Biochemist: The target is a bacterial FmdB regulatory protein containing a zinc ribbon domain: MTTPYHLSYACTECRKSFKRHVNLMEEIPKELSCPDCGKPAINLGRHFKPPKKSDKKQWEKIKFLIDNGFRFQKIRTGSGHHETIPYPETLEEAKEFVEKNKQYAKS

The starting antibody Fv is: VH: QVQLQQSGPRLVRPSQTLSLTCAISGDSITSRTISWSWIRQSPSRGLEWLGRTYYQSRWHNDYAVSVKSRITVNPDTSRNQFTLQLNSVTPEDTALYYCARMVEISFEDGTKIITYWGQGTLVTVSS VL: QSALTQPASVSGSPGQSITISCTGTSSVDLGDEEVNWYQQHPDKAPKVLLYEDSFRPSGVSSRFSGSKSGNTASLTISGLQAEDQADYHCSSELNDSITVFGGGTKLTVL

Modelled complex:
Amino acid sequence: MTTPYHLSYACTECRKSFKRHVNLMEEIPKELSCPDCGKPAINLGRHFKPPKKSDKKQWEKIKFLIDNGFRFQKIRTGSGHHETIPYPETLEEAKEFVEKNKQYAKS
Amino acid sequence: QVQLQQSGPRLVRPSQTLSLTCAISGDSITSRTISWSWIRQSPSRGLEWLGRTYYQSRWHNDYAVSVKSRITVNPDTSRNQFTLQLNSVTPEDTALYYCARMVEISFEDGTKIITYWGQGTLVTVSS
Amino acid sequence: QSALTQPASVSGSPGQSITISCTGTSSVDLGDEEVNWYQQHPDKAPKVLLYEDSFRPSGVSSRFSGSKSGNTASLTISGLQAEDQADYHCSSELNDSITVFGGGTKLTVL
Repeated sequence: MTTPYHLSYACTECRKSFKRHVNLMEEIPKELSCPDCGKPAINLGRHFKPPKKSDKKQWEKIKFLIDNGFRFQKIRTGSGHHETIPYPETLEEAKEFVEKNKQYAKS
Repeated sequence: QVQLQQSGPRLVRPSQTLSLTCAISGDSITSRTISWSWIRQSPSRGLEWLGRTYYQSRWHNDYAVSVKSRITVNPDTSRNQFTLQLNSVTPEDTALYYCARMVEISFEDGTKIITYWGQGTLVTVSS
Repeated sequence: QSALTQPASVSGSPGQSITISCTGTSSVDLGDEEVNWYQQHPDKAPKVLLYEDSFRPSGVSSRFSGSKSGNTASLTISGLQAEDQADYHCSSELNDSITVFGGGTKLTVL
């Protein structure tokens, strides 16, 4: 019996997420096709919890972050300590966050 | 099934360059979320990660601080292999050298897991 | 100097439970980093035993379990068996770009 390690893939078009098992022996997809619409669903990690579908502002924030290279990757500061920068709670905060943290964006 | 096959000389004189090659089968050296590392092991130091190469839009390298001034890890896409070059070796570089495949399973965590190891090459540095 | 601290050796008798610790140093805080564990039998390359503190790959016995509290990760082996006699290595990341190992722990099964 295997303890599952799942990654969440989020579709911002459908405002939903789905989970997939990890296979360490293969390449881990950065995106998959959304089962509902066929558009890309983006790997947002193990701890991602989707907002309610009706919470359009939270989904706008998520899309904005993804479009600017942020998939909830750890962002560390300080050479002596491994402090992480928290992700923004609102779209307004996300705009500032992206500007301040451009060097950490992923393609 | 992924396999990593090492090759290279087992005896190197002090001040020379240690060179090893790792040939990859069953995977591509440009696979996304995968990085290709060299790790060594000795009784006095245990396991020591030396450096890696990986492809993300362009080739990248990360190197351990202890060897950063002397190490180069180079990909060879046409042969699906990668090399270690460690310059100016001393007897302290005597060790069992492994190449390794590392997978990053989540952007969230940044954790890299070694899923496959080469067979190991014992390299002795002595006169 | 290893970036992670492990005891040099641990021993136990068949059927017992033993625990191997892995503690961060000033450069690595395991409260903020995930830990992987590797098992290495004599004359063989290491194999991943646990990843992300506590997850088992397919084929690893449930006798192996992992936990982490503060700056210390622990590997626990229950129902100790002769084939568990091996070296055990913990590993983590420094600044997401440098992989580091503990000094290794030799487990002897008496």

What does the site look like?

Structural biologist: The target offers a hydrophobic patch around Y5, L24 and I28, and basic residues including K30, R46, R71, K74 and R76. CDR-H3 and the CDR-L2 region cover the patch, while light-chain acids meet K74 and R76. Structures and outcomes alike come from comparing computed models, not from measurement. I label antibody residues heavy or light, numbered sequentially along each chain; unlabelled residues are the target's. The template is the best design so far.

Biochemist: Does heavy F to D at position 107 make a tighter or looser binder than the start?

Structural biologist: Far tighter, by prediction, and it becomes the template. In CDR-H3, the ring lies against K30 and R71; aspartate forms salt bridges with both and touches K106. Matching their charge probably explains the gain. Heavy I105 also adds contacts with L7, L24 and N43.

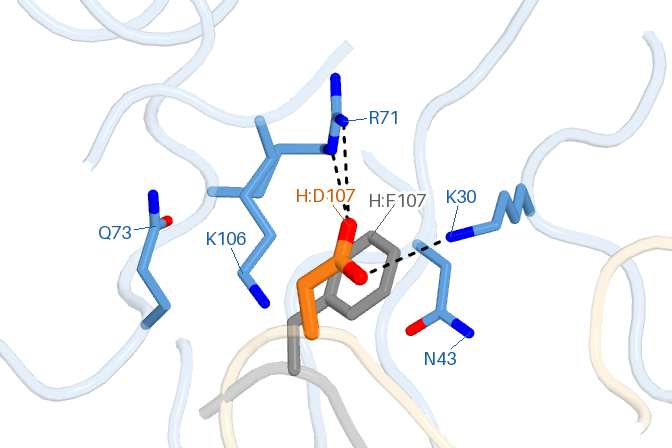
Heavy F (gray) to D (orange) at position 107, with target K30, R71 and K106 in blue. In every panel, a dashed line is a polar contact in that particular model; the text counts only contacts that most of the models share.

Biochemist: If we swap in heavy R to L at position 32, does the binder hold on differently?

Structural biologist: Not really; predicted binding is similar, so the template stays. Arginine in CDR-H1 rests against K30, whereas leucine hydrogen-bonds to E27 through its backbone, which suggests the side chain matters little.

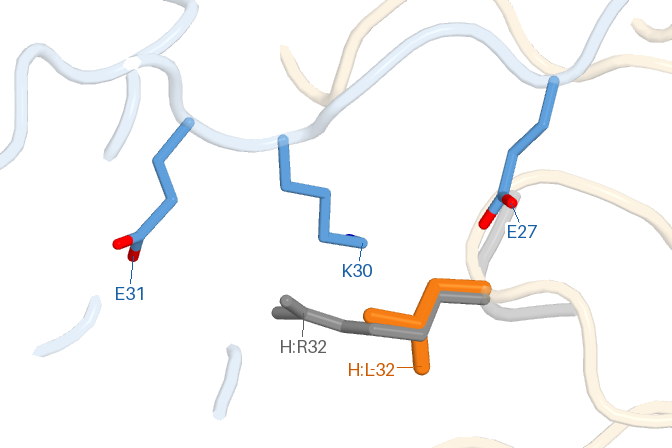
Heavy R to L at position 32, with target E27 and K30.

Biochemist: How does heavy V to R at position 103 stack up against the template?

Structural biologist: Roughly level in the models, and it isn't kept. Arginine retains valine's I28 contact, reaches L24 and hydrogen-bonds to the backbones of L24 and E26. However, heavy T33, heavy R101 and heavy E108 each lose a bond to the target backbone, perhaps cancelling the benefit.

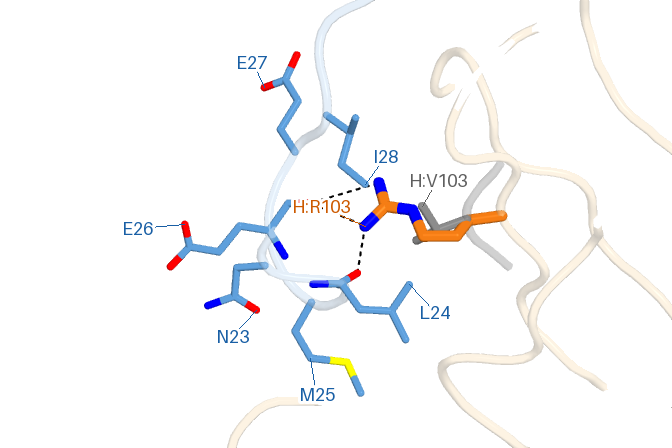
Heavy V to R at position 103, with target L24, E26 and I28.

Biochemist: If the template acquires heavy I to R at position 105, which way does binding move?

Structural biologist: Sharply downward, the prediction says, so isoleucine stays. It nestles among Y5, L7, V22, L24 and I28, its backbone bonded to N43. The arginine design cannot be placed reliably, plausibly because burying a long, charged side chain there is costly.

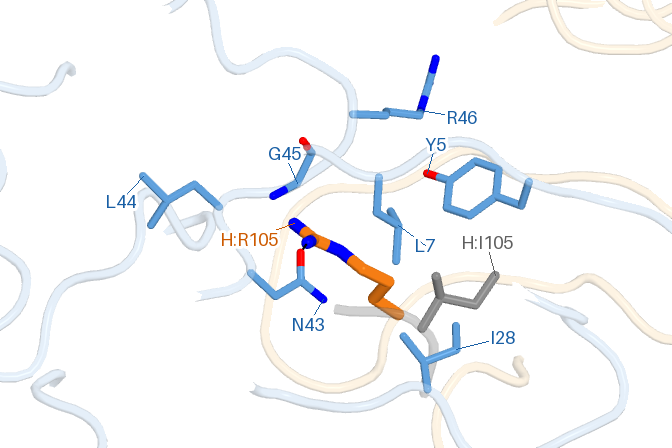
Heavy I to R at position 105, with target Y5, L7, I28 and N43.

Biochemist: Is light Y to K at position 51, with light P to I at position 57, tighter or looser?

Structural biologist: Looser, as modelled; neither is kept. The framework tyrosine touches Y5 and L24, but lysine touches only Y5. Isoleucine preserves proline's L24 contact in CDR-L2. Heavy R101 and heavy T115 also lose L24, so poorer coverage of the patch may be responsible, though neither edit can be singled out.

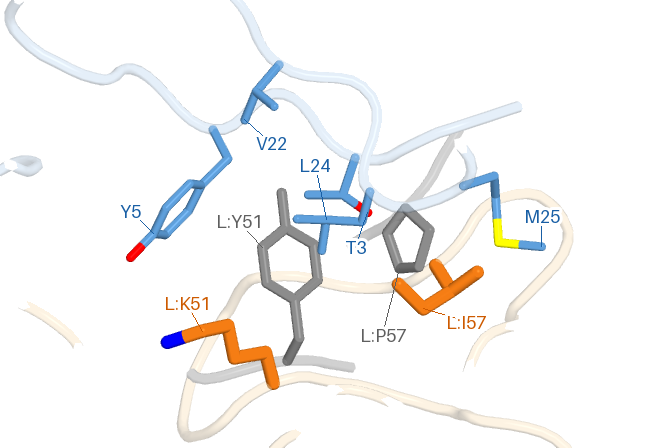
Light Y to K at position 51 and P to I at position 57, with target Y5 and L24.

Biochemist: With heavy I to L at position 105 and light D to N at position 32, does the hold change?

Structural biologist: Yes, it is predicted to hold better, and both enter the template. Leucine keeps Y5, I28 and the N43 bond but gives up L7, V22 and L24. In CDR-L1, asparagine keeps the backbone bond to K74, drops that to R76 and bonds to the backbone of H82. With so much lost, the contacts don't readily explain the gain.

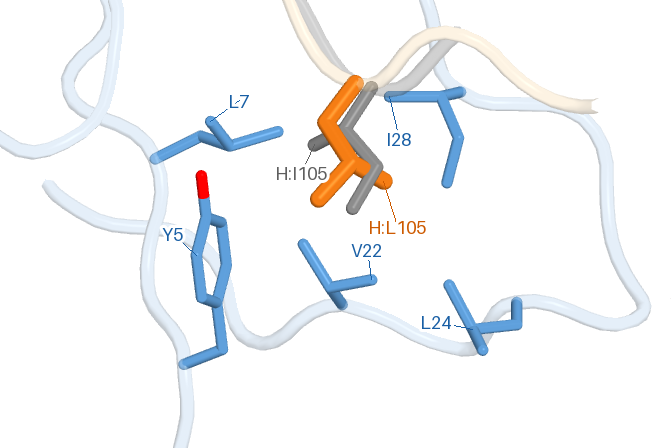
Heavy I to L at position 105, with target Y5, L7, V22, L24 and I28.

Biochemist: How does light F to V at position 55 compare with the template?

Structural biologist: Behind it in predicted binding, so phenylalanine stays. Its ring in CDR-L2 spans P4, Y5 and R46, while valine reaches only Y5. Light P57 also loses L24, and a new hydrogen bond from light R56 to T2 apparently cannot compensate.

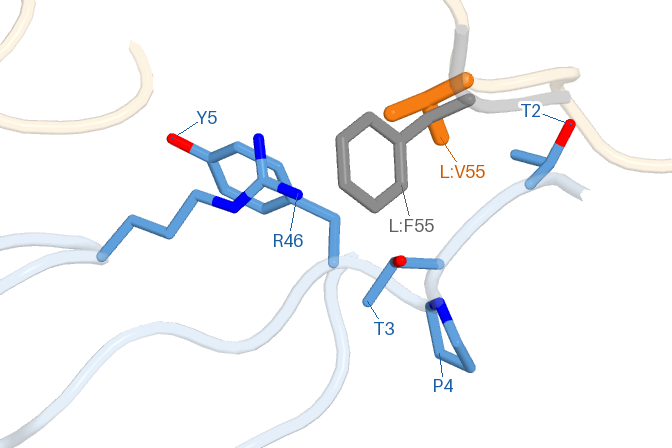
Light F to V at position 55, with target P4, Y5 and R46.

Biochemist: Suppose the template takes heavy Q to D at position 56. Where does binding go?

Structural biologist: Probably nowhere; the prediction is flat and the template stands. Either residue in CDR-H2 only grazes K30 and S107, presumably too loosely for the charge to help.

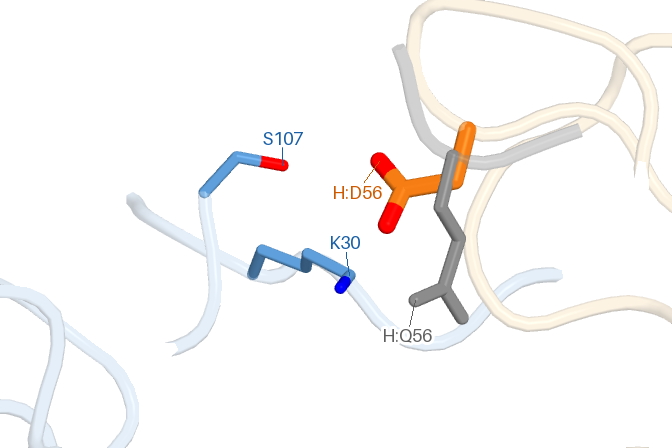
Heavy Q to D at position 56, with target K30 and S107.

Biochemist: Is heavy L to N at position 105, plus light E to D at position 33, tighter or looser?

Structural biologist: Far looser, by prediction, and both are dropped. Leucine covers Y5 and I28, and glutamate pairs with R76; the new design has no dependable bound arrangement. A polar amide may suit the patch poorly, and a shorter acid may miss R76, but these effects aren't separated.

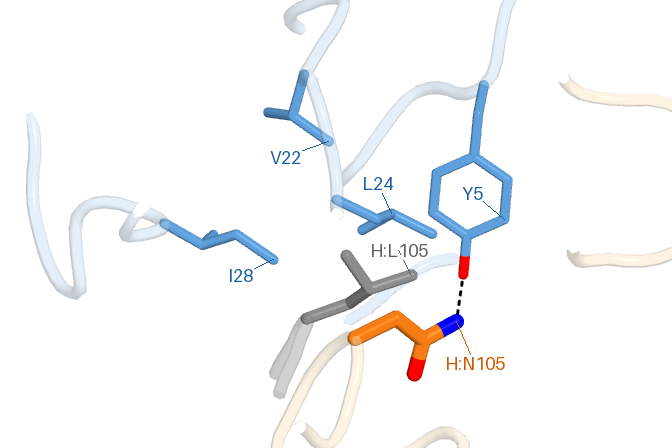
Heavy L to N at position 105, with target Y5, L24 and I28.

Biochemist: Does swapping in heavy D to T at position 109 alter the grip?

Structural biologist: Yes, the modelled grip improves, making this the template. Aspartate just brushes Y5; threonine also skims R46, H47 and K74. Elsewhere, heavy L105 regains L24, light E33 pairs with K74 and light E52 hydrogen-bonds to Y5. The benefit may therefore be indirect, through how CDR-H3 settles.

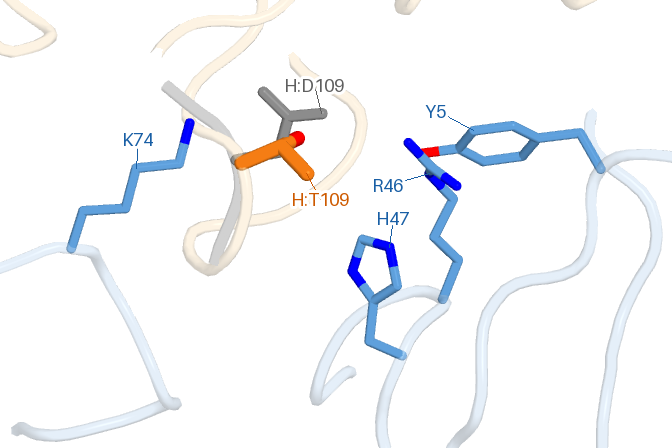
Heavy D to T at position 109, with target Y5, R46, H47 and K74.

Biochemist: Where does light D to S at position 29 stand against the template?

Structural biologist: About level, as computed, and it isn't adopted. Serine loses aspartate's hydrogen bond to H82 but still lies against it, suggesting that bond is dispensable.

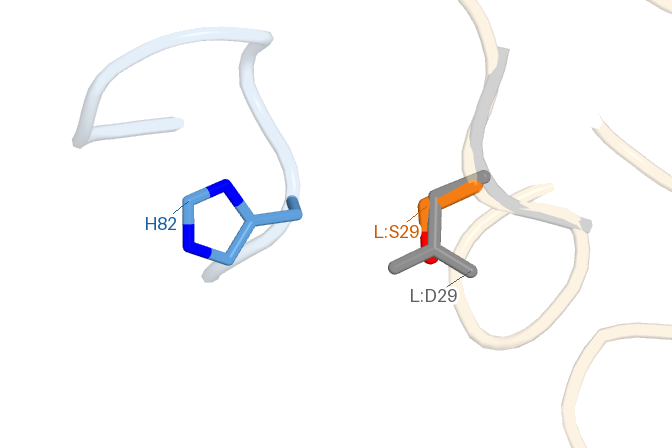
Light D to S at position 29, with target H82.

Biochemist: Given heavy T to V at position 33 and heavy L to G at position 105, which way would binding move?

Structural biologist: Steeply downward, in the prediction, so the template stays. Threonine bonds to the backbone of I28, and leucine covers Y5, L24 and I28. No trustworthy pose emerges with the edits. Valine lacks the hydroxyl and glycine the entire side chain, so either loss could contribute.

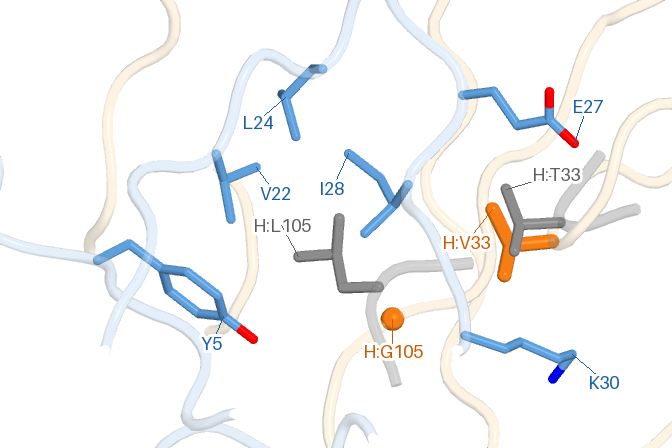
Heavy T to V at position 33 and L to G at position 105, laid onto the earlier design's pose, with target Y5, L24 and I28.

Biochemist: Does heavy T to V at position 115 tighten or loosen binding?

Structural biologist: Neither; expected affinity about matches the template, which stays. Threonine touches L24 and M25, valine only L24. Heavy L105 loses L24, while heavy V103 gains I28 and heavy E104 pairs with K30, seemingly an even trade.

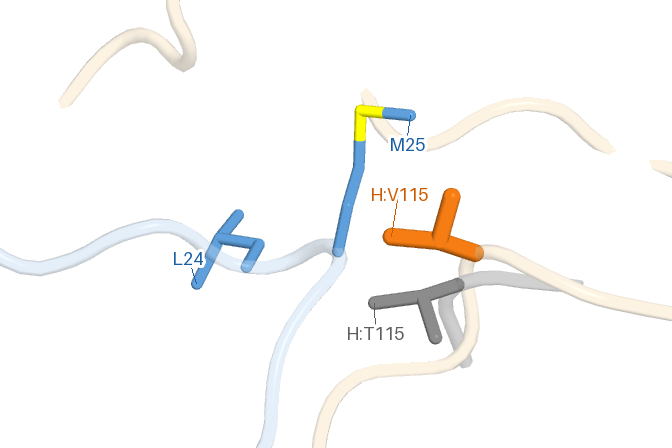
Heavy T to V at position 115, with target L24 and M25.

Biochemist: If we swap in heavy E to Y at position 108, is the hold any different?

Structural biologist: Yes, it is predicted to weaken, so glutamate stays. Glutamate hydrogen-bonds to the backbones of R46 and H47 and to the H47 side chain. Tyrosine lies against H47, F72 and K74 without those bonds, suggesting that bulk cannot replace a well-placed carboxylate.

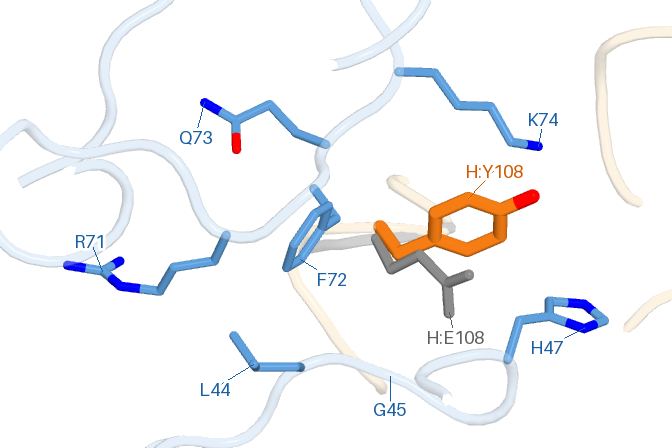
Heavy E to Y at position 108, with target H47, F72 and K74.

Biochemist: How does heavy L to I at position 105 stack up?

Structural biologist: Roughly level by prediction, so leucine remains. Isoleucine keeps leucine's contacts and adds L7, while heavy I113 loses L24. This hints that light N32 supplies the earlier paired gain, although the template now differs.

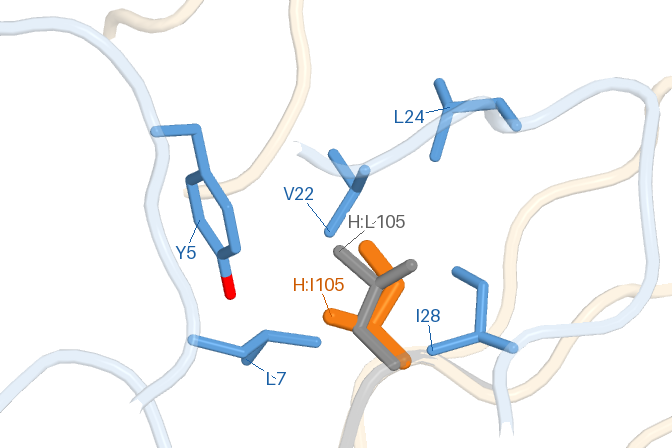
Heavy L to I at position 105, with target Y5, L7, L24 and I28.

Biochemist: If the template acquires heavy I to V at position 113, where does binding head?

Structural biologist: It is expected to stay flat, and the edit isn't kept. The shorter valine nearly loses isoleucine's L24 contact, while heavy V103 gains I28, possibly offsetting that.

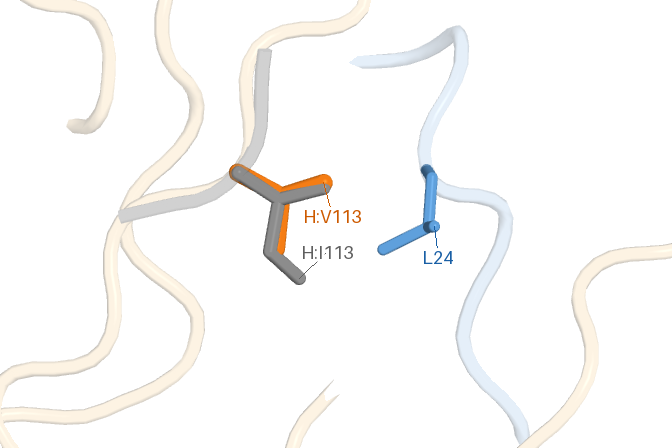
Heavy I to V at position 113, with target L24.

Biochemist: Which design is best overall?

Structural biologist: The one carrying heavy L105, heavy D107, heavy T109 and light N32, predicted to bind far better than the start: VH: QVQLQQSGPRLVRPSQTLSLTCAISGDSITSRTISWSWIRQSPSRGLEWLGRTYYQSRWHNDYAVSVKSRITVNPDTSRNQFTLQLNSVTPEDTALYYCARMVELSDETGTKIITYWGQGTLVTVSS VL: QSALTQPASVSGSPGQSITISCTGTSSVDLGNEEVNWYQQHPDKAPKVLLYEDSFRPSGVSSRFSGSKSGNTASLTISGLQAEDQADYHCSSELNDSITVFGGGTKLTVL

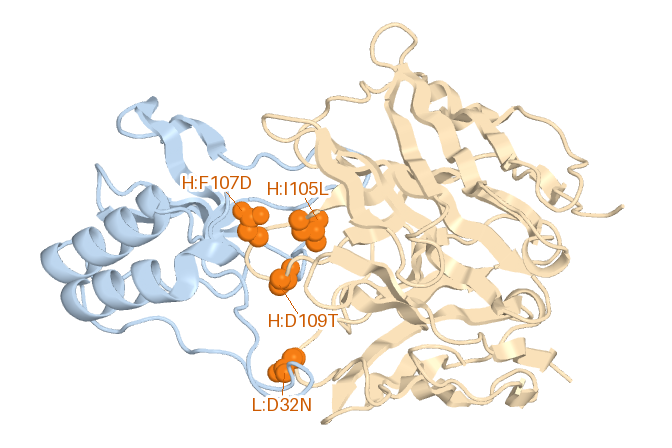
The final complex, with the target pale blue, the binder pale orange and side chains that differ from the start as orange spheres.

Biochemist: What does this target want from a binder?

Structural biologist: The predictions favor a hydrophobic center flanked by well-placed acids. That means leucine or isoleucine at heavy 105 against Y5, L24 and I28, aspartate at heavy 107 for K30 and R71, and glutamate at heavy 108 for the backbone of R46 and H47. They also favor phenylalanine at light 55, threonine over aspartate at heavy 109 and, less certainly, light Y51 and light N32, with light-chain acids still facing K74 and R76. They argue against shrinking light F55, trading heavy E108 for a ring, or putting arginine at heavy 105. Asparagine and glycine look risky there too, though each appears only alongside another edit.